The target is a peptidase A2 domain-containing protein from bacteria.

Target sequence: MTKVRFDPNEPLLIFGCMVEYHSRAFLDLALDTGASSTIISEKIAQEIGYDLSRVSKQTTFSDASQTHLVSEVTLKSLSLATARVENIKVLCYTMREEHGIDGVIGLNFIRQFKIVMDFETGILTLDPIQSQPQTHEQK

Starting binder sequence: MSPFEIYKEVVKKFPNNKIVQRFIRLVEQNEDATEEEMESYLRELYEVFKDKGDDGEELLKILKQ

Structure prediction before any mutation:
């Protein structure tokens, strides 16, 4: 079970996260239950070892204005504190540069957990759902 | 020097480093961090910085004390 504090009065709920591929990076991600996919900036993807000019997988991503063709990559892991998801697919998209945000945590991460958001205390709790699909390793 | 004292020194010496700023959010969101958890956070910071040139070298010296 993971517990992290957040400011319940901020317009975005931003959490300190870590992504891993060949190397590791810290990043700030906004929790977004309205996003189907997790998105990280292209800069962060390059920092952890992706060469985006050589990524063959492309997919579409639509914001409120238009549809974009973006790279899809598979991370070794994404973690929010001790809540960790391995082999997670994310979209690499150059977000509008705003201080304090490197992307969004979408439902492909969030649905791995029973989550509680307590706006009275400012605590987010994540507890892994027990029956996860396994592709290569037992827990 | 305790892991908490090392953390305070990192925050004091690198307030404008973007990687350190992201690290600070991650650490501060665990207000009840144990000494073991803080040691683990500092090890992750070391791993992120170990190939980052001059700023990385100064930070790594602090982490090794």

All structures and outcomes described here come from computed predictions of the interface, not from measurements.

The D32A mutant is predicted to perform like the starting design, which remains the reference. Binder position 32 lies in a loop and makes no lasting contact with the target as either aspartate or alanine, so its carboxylate appears dispensable. Nearby, binder Asn30 comes to rest against target Ala81, without evident benefit.

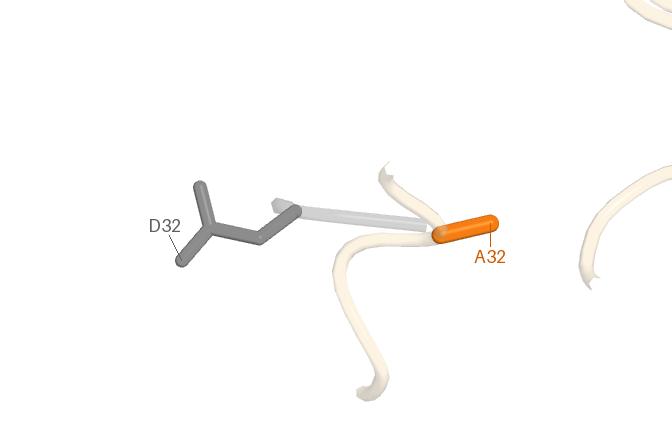
D32A, with the old binder laid onto the new pose, the old side chain in gray and the new in orange; target residues, blue in close-ups, are too distant to be drawn. Here and below, any dashes link polar atoms that lie close in one sampled model; the discussion ignores those that don't recur across predictions.

I19F/V48I is of interest because it impairs predicted binding, and it is not kept. In helix 2 of the binder, Ile19 touches target Phe26, whereas the larger Phe19 lies against target Glu47 instead. In helix 3, Ile48 keeps the valine's contacts with target Arg24 and Phe26 and adds Ala25. Binder Arg22 also gains a hydrogen bond to the target Phe26 backbone and a salt bridge to target Glu47. Extra bulk around Phe26 may fit poorly despite these gains, but neither mutation can be singled out.

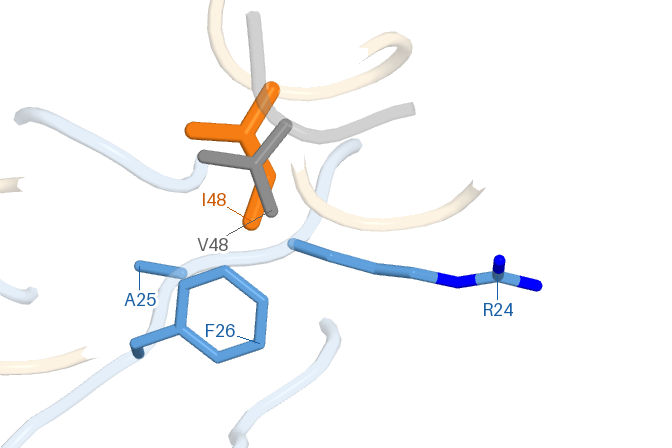
V48I beside target Arg24, Ala25 and Phe26.

If the binder acquires F23M, the complex is expected to be far less stable, so Phe23 stays. Both side chains reach target Phe26 from helix 2. Binder Arg22 again bonds to target Phe26 and Glu47, and binder Leu26 picks up target Met18, so no lost contact accounts for the drop. A rigid aromatic ring may support Phe26, or the binder's own core, better than a flexible methionine can.

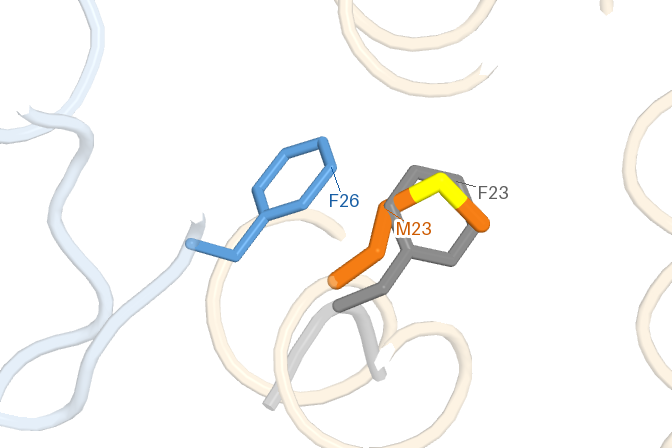
F23M next to target Phe26.

On assessment, N30H is predicted to outperform the reference, and this mutant takes its place. Asn30, in the binder loop, has no persistent target partner, while the larger histidine ring rests on target Ala81. The adjacent binder Glu31 gains a backbone-to-backbone hydrogen bond with target Lys3 and packing against Lys3 and Ile123. It gives up packing on target Arg5 but keeps their salt bridge, and binder Arg22 leaves target Leu27. The histidine plausibly helps seat the loop where its backbone can pair with the target's N-terminal strand.

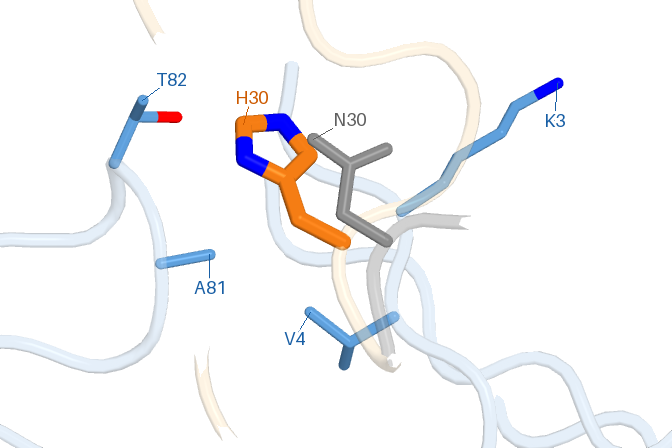
N30H with target Lys3, Val4, Ala81 and Thr82.

L26T merits a look because it leaves predicted binding about where it was, and the reference keeps leucine. From helix 2, binder Leu26 covers target Gly16, Cys17 and Phe26. The shorter threonine retains Gly16 and Phe26 but no longer reaches Cys17, and binder Ile19 loses touch with target Phe26. Neither lost contact seems essential.

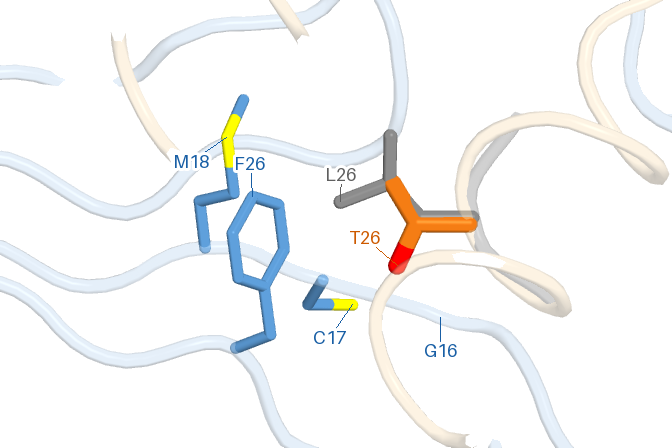
L26T facing target Gly16, Cys17, Met18 and Phe26.

With E37I/Y41F, the modelled complex is about as stable as before, and the pair is not adopted. In binder helix 3, Glu37 lies against target Thr82, which Ile37 only grazes. Conversely, Tyr41 only brushes target Ala81 and Thr82, while Phe41 settles onto Thr82. Binder His30 trades its Ala81 contact for a hydrogen bond to Thr82, and binder Ile19 leaves target Phe26. The more hydrophobic pair appears to redistribute contacts at this patch without a net gain.

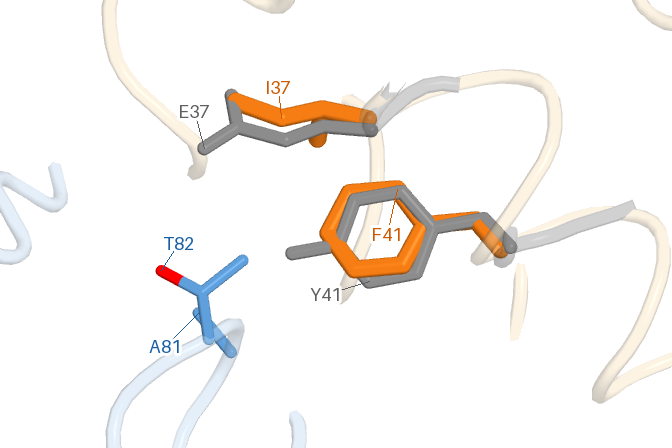
E37I/Y41F near target Ala81 and Thr82.

The K13R mutant matches the reference in the predictions and is set aside. Position 13 is in binder helix 1, where neither lysine nor arginine steadily engages the target. A swap that conserves charge away from the interface would be expected to matter little.

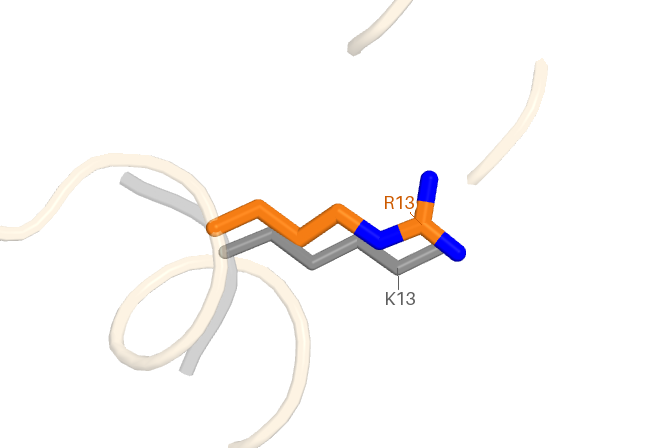
K13R, with no target residue near enough to be drawn.

L26H is informative because it weakens predicted binding, so binder Leu26 is retained. Histidine touches the same target residues, Gly16, Cys17 and Phe26, and adds a hydrogen bond to the Gly16 backbone. Elsewhere, binder Glu44 loses its salt bridge to target Arg24, and binder Ile19 its contact with target Phe26. Since threonine is tolerated here, polarity alone is an unlikely cause. A bulky, rigid polar ring may cost more to bury than its hydrogen bond returns.

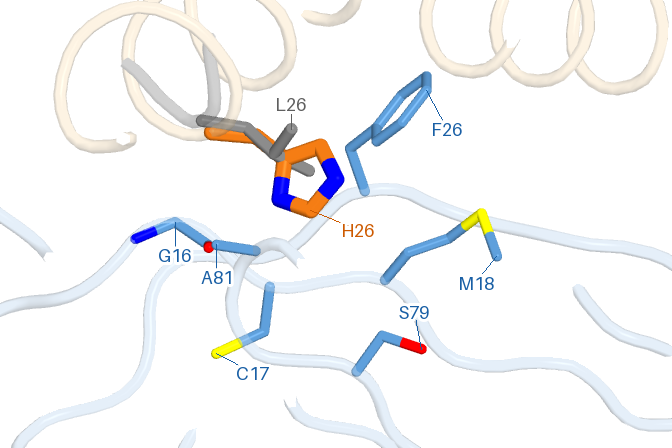
L26H among target residues including Gly16, Cys17, Met18 and Phe26.

Should the binder take on E31L/E44M, predicted stability stays about the same, and the reference stands. In the binder loop, Leu31 preserves the backbone hydrogen bond to target Lys3 and the packing on Lys3 and Ile123, and it lies against target Arg5 where glutamate forms a salt bridge. In helix 3, Met44 keeps target Met18 but loses the glutamate's contact with Phe26 and its salt bridge to Arg24. Binder Ile19 and Glu47 also part from target Phe26 and Arg24, respectively. Either these salt bridges contribute little, or the new packing offsets their loss.

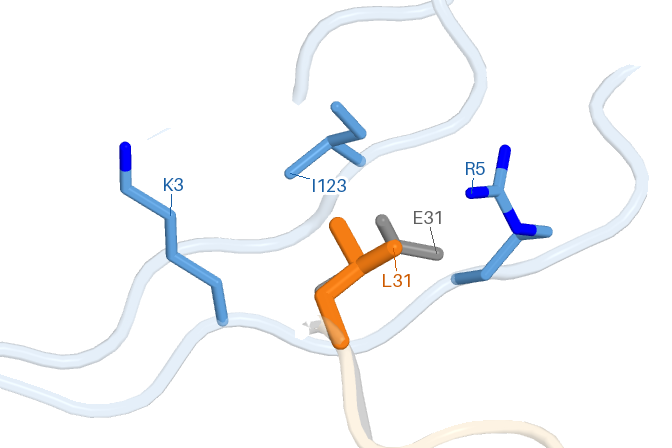
E31L alongside target Lys3, Arg5 and Ile123.

When R25Y is assessed, the binder is predicted to do about as well as the reference, which keeps arginine. Arg25, in helix 2, lies across target Ile14, Gly16 and Asp28 and forms a salt bridge with Asp28. Tyrosine loses Asp28 but covers Ile14, Phe15 and Gly16 and hydrogen-bonds to the Ile14 backbone, while binder Glu31 regains packing on target Arg5. The two ways of engaging these strands appear roughly equivalent.

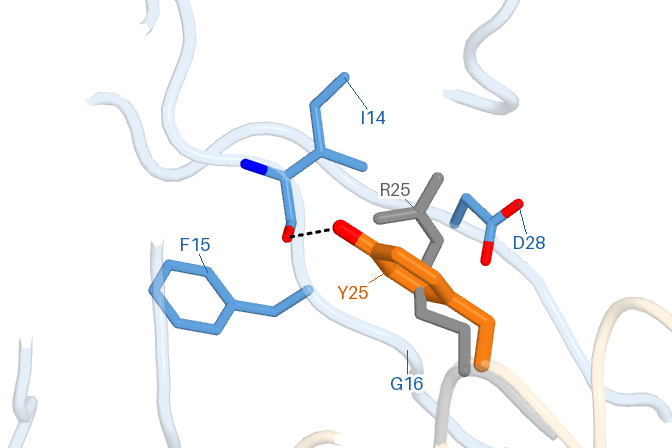
R25Y over target Ile14, Phe15, Gly16 and Asp28.

F23M/L26H deserves attention because it severely impairs predicted binding, and it is discarded. Binder Met23 still touches target Phe26, as the phenylalanine does. Binder His26 keeps the leucine's contacts with target Gly16, Cys17 and Phe26 and adds a hydrogen bond, this time to the Cys17 backbone. Each helix 2 mutation is unfavorable alone, and neither rescues the other. Side-chain shape around target Phe26 probably matters more than simply staying in contact.

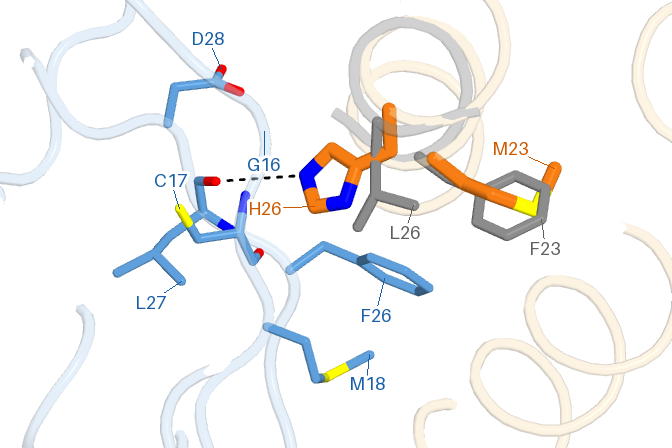
F23M/L26H with target Gly16 to Met18 and Phe26 to Asp28.

Assuming the binder acquires E31W, the complex is predicted to be about as stable as before, so the mutation is not carried forward. Tryptophan spreads from the loop over target Lys3, Val4, Arg5 and Ile123, but lacks the glutamate's backbone hydrogen bond to Lys3 and salt bridge to Arg5. Binder Ile19 also slips off target Phe26. Broader packing may compensate for the missing polar interactions.

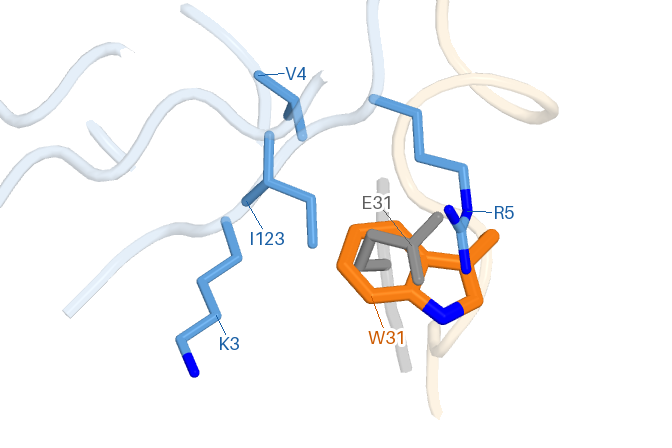
E31W against target Lys3, Val4, Arg5 and Ile123.

The E47L mutant is computed to perform on a par with the reference, which is unchanged. Binder position 47, in helix 3, leans on target Arg24 as either glutamate or leucine. That contact apparently does not require a negative charge.

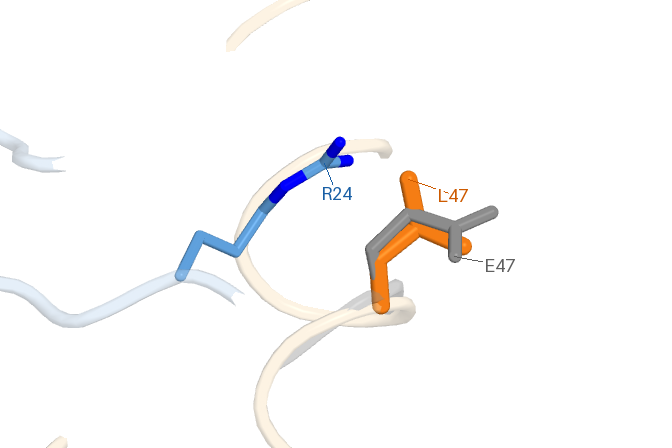
E47L next to target Arg24.

R22K/E31V is worth examining because it improves predicted binding, and it becomes the reference, with N30H retained. In binder helix 2, Lys22 reproduces the arginine's packing on target Phe26 and its salt bridge to Asp102. In the loop, Val31 keeps the backbone hydrogen bond and packing with target Lys3, loses the Ile123 contact and the Arg5 salt bridge, and fits against Val4 and Arg5. A β-branched residue favors an extended backbone and may suit pairing with this strand. The contacts change more at position 31, but neither mutation is tested alone, so the gain belongs to the pair.

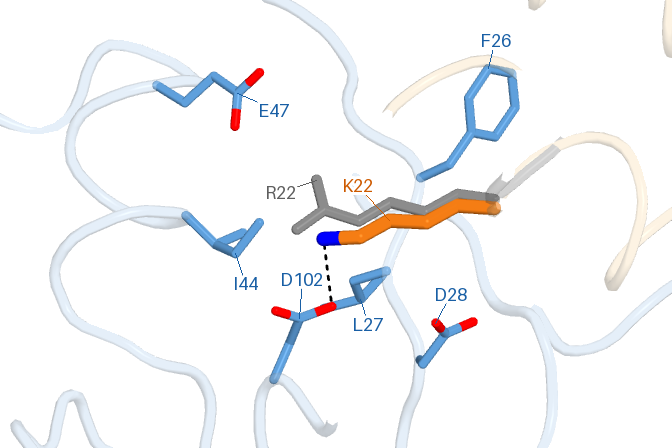
R22K with target Phe26, Leu27, Asp28, Ile44, Glu47 and Asp102.

With E44D/K52R added, the complex is expected to be about as stable as the reference, and neither mutation is kept. In helix 3, the shorter Asp44 still touches target Met18 and Phe26 and pairs with the charge of Arg24, though it no longer packs against that residue. In a binder loop, Lys52 has no regular target partner, whereas Arg52 forms a salt bridge with target Glu47. Meanwhile, the binder's own Glu47 loses the salt bridge to target Arg24 that it makes in the current reference. These gains and losses may cancel.

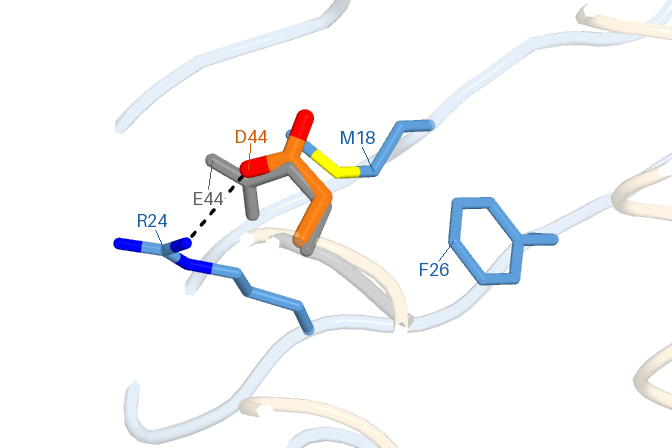
E44D beside target Met18, Arg24 and Phe26.

On assessment, K22N/Q29R is predicted to fall far short of the reference and is rejected. Both binder positions are in helix 2. The short, neutral Asn22 loses the lysine's hold on target Phe26 and Asp102. Gln29 hydrogen-bonds to the backbone of target Arg5, Ile14 and Gly16 and rests on Phe15; Arg29 keeps only the Ile14 bond and a separate backbone-to-backbone bond with Arg5. Binder Arg25 also loses its packing on target Ile14, Gly16 and Asp28. New contacts from binder His30, Glu37 and Tyr41 to the target's Ala81 and Thr82 patch do not compensate. Much of the anchoring of helix 2 appears undone, although each mutation's share is unknown.

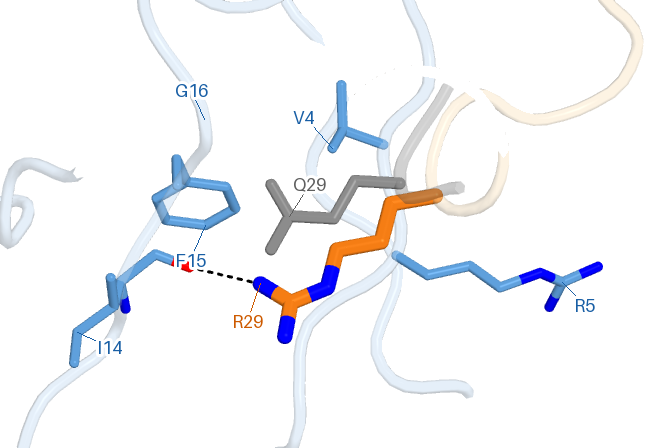
Q29R among target Val4, Arg5, Ile14, Phe15 and Gly16.

E47L, now on the reference carrying R22K/E31V, is worth a second look because it again makes no clear difference to predicted binding, and it is not adopted. Here binder Glu47 both touches target Arg24 and forms a salt bridge with it. Leucine keeps only the packing, and binder Glu44 stops packing against Arg24. The salt bridge seems to add little, as is common for ion pairs exposed to water.

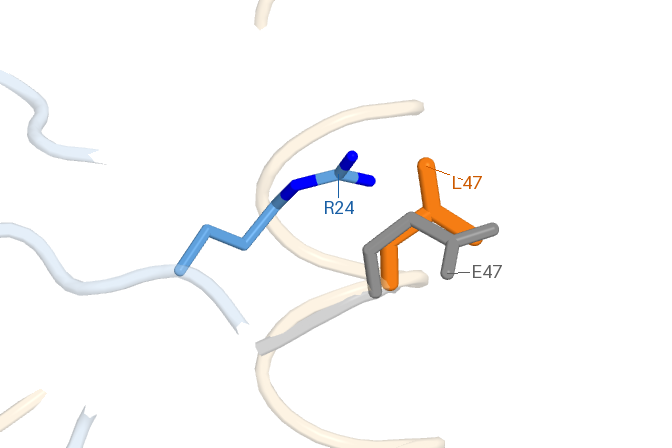
E47L and target Arg24.

If the binder gains E47L/K52R, the modelled complex is about equally stable, and the reference holds. Binder Leu47 again keeps the contact with target Arg24 without the salt bridge. Unlike the unengaged lysine, binder Arg52 hydrogen-bonds to the Arg24 backbone and pairs with target Glu47. Neither mutant containing Arg52 brings an improvement, perhaps because immobilizing a long loop side chain offsets its new bonds.

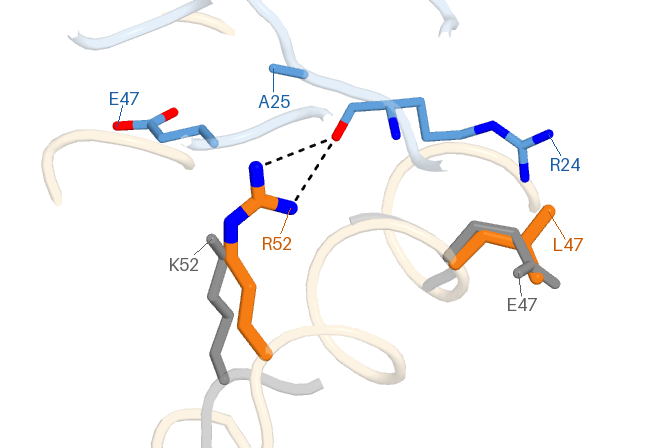
E47L/K52R with target Arg24, Ala25 and Glu47.

The D32Y/L45P mutant is predicted to underperform the reference by a wide margin and is dropped. In the binder loop, Asp32 only skims target Arg5, and Tyr32 has no consistent contact. In helix 3, Pro45 still meets target Phe26, as leucine does. However, binder Ile19 and Glu37 lose target Phe26 and Thr82, respectively, and binder Glu47 loses its salt bridge to target Arg24, while binder Lys22 picks up target Asp28 and binder Arg25 picks up target Phe15. Proline lacks the amide hydrogen needed for helical bonding, so distortion of helix 3 is the likeliest cause, though it is not tested apart from D32Y.

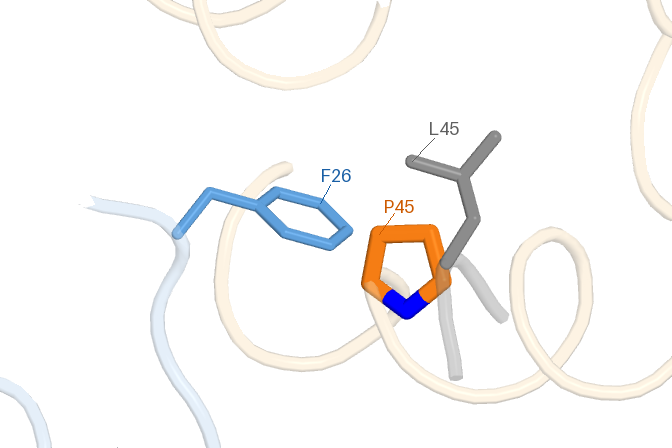
L45P next to target Phe26.

The best design overall carries R22K/N30H/E31V and is predicted to bind better than the starting design, with a confidently modelled interface.

Final binder sequence: MSPFEIYKEVVKKFPNNKIVQKFIRLVEQHVDATEEEMESYLRELYEVFKDKGDDGEELLKILKQ

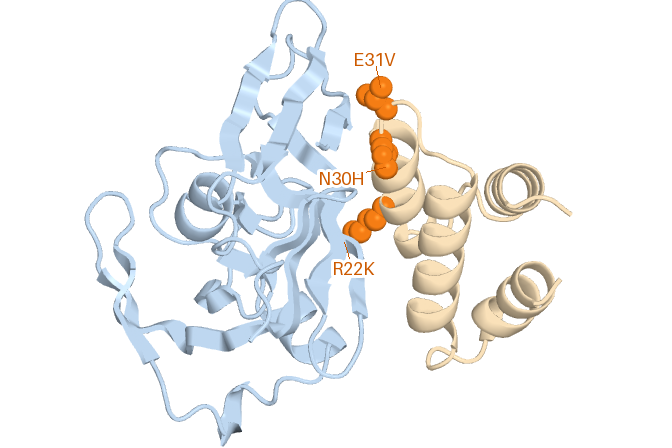
The whole final complex, with the target in pale blue, the binder in pale orange and the side chains changed by R22K/N30H/E31V as orange spheres.

The predictions favor a binder that surrounds target Phe26 with hydrophobic side chains from two helices, here Ile19, Phe23, Leu26, Leu45 and Val48. Binder position 23 prefers the aromatic ring to methionine, and position 26 accepts leucine or the smaller threonine. Polar anchors on helix 2 flank this cluster: a long, positively charged residue at 22 for target Asp102, glutamine at 29 for the target backbone at Arg5, Ile14 and Gly16, and arginine or tyrosine at 25 to cover target Ile14 and Gly16. In the binder loop, the favored arrangement is histidine at 30 against target Ala81 and, together with Lys22, valine at 31 along target Lys3 to Arg5.

The substitutions tried at binder positions 13, 37, 41, 44, 47 and 52, and alanine at 32, make little predicted difference, even where they add or remove salt bridges. The predictions argue against methionine at 23, histidine at 26, enlarging 19 and 48 together, and combining asparagine at 22 with arginine at 29. Proline within helix 3 is probably also best avoided.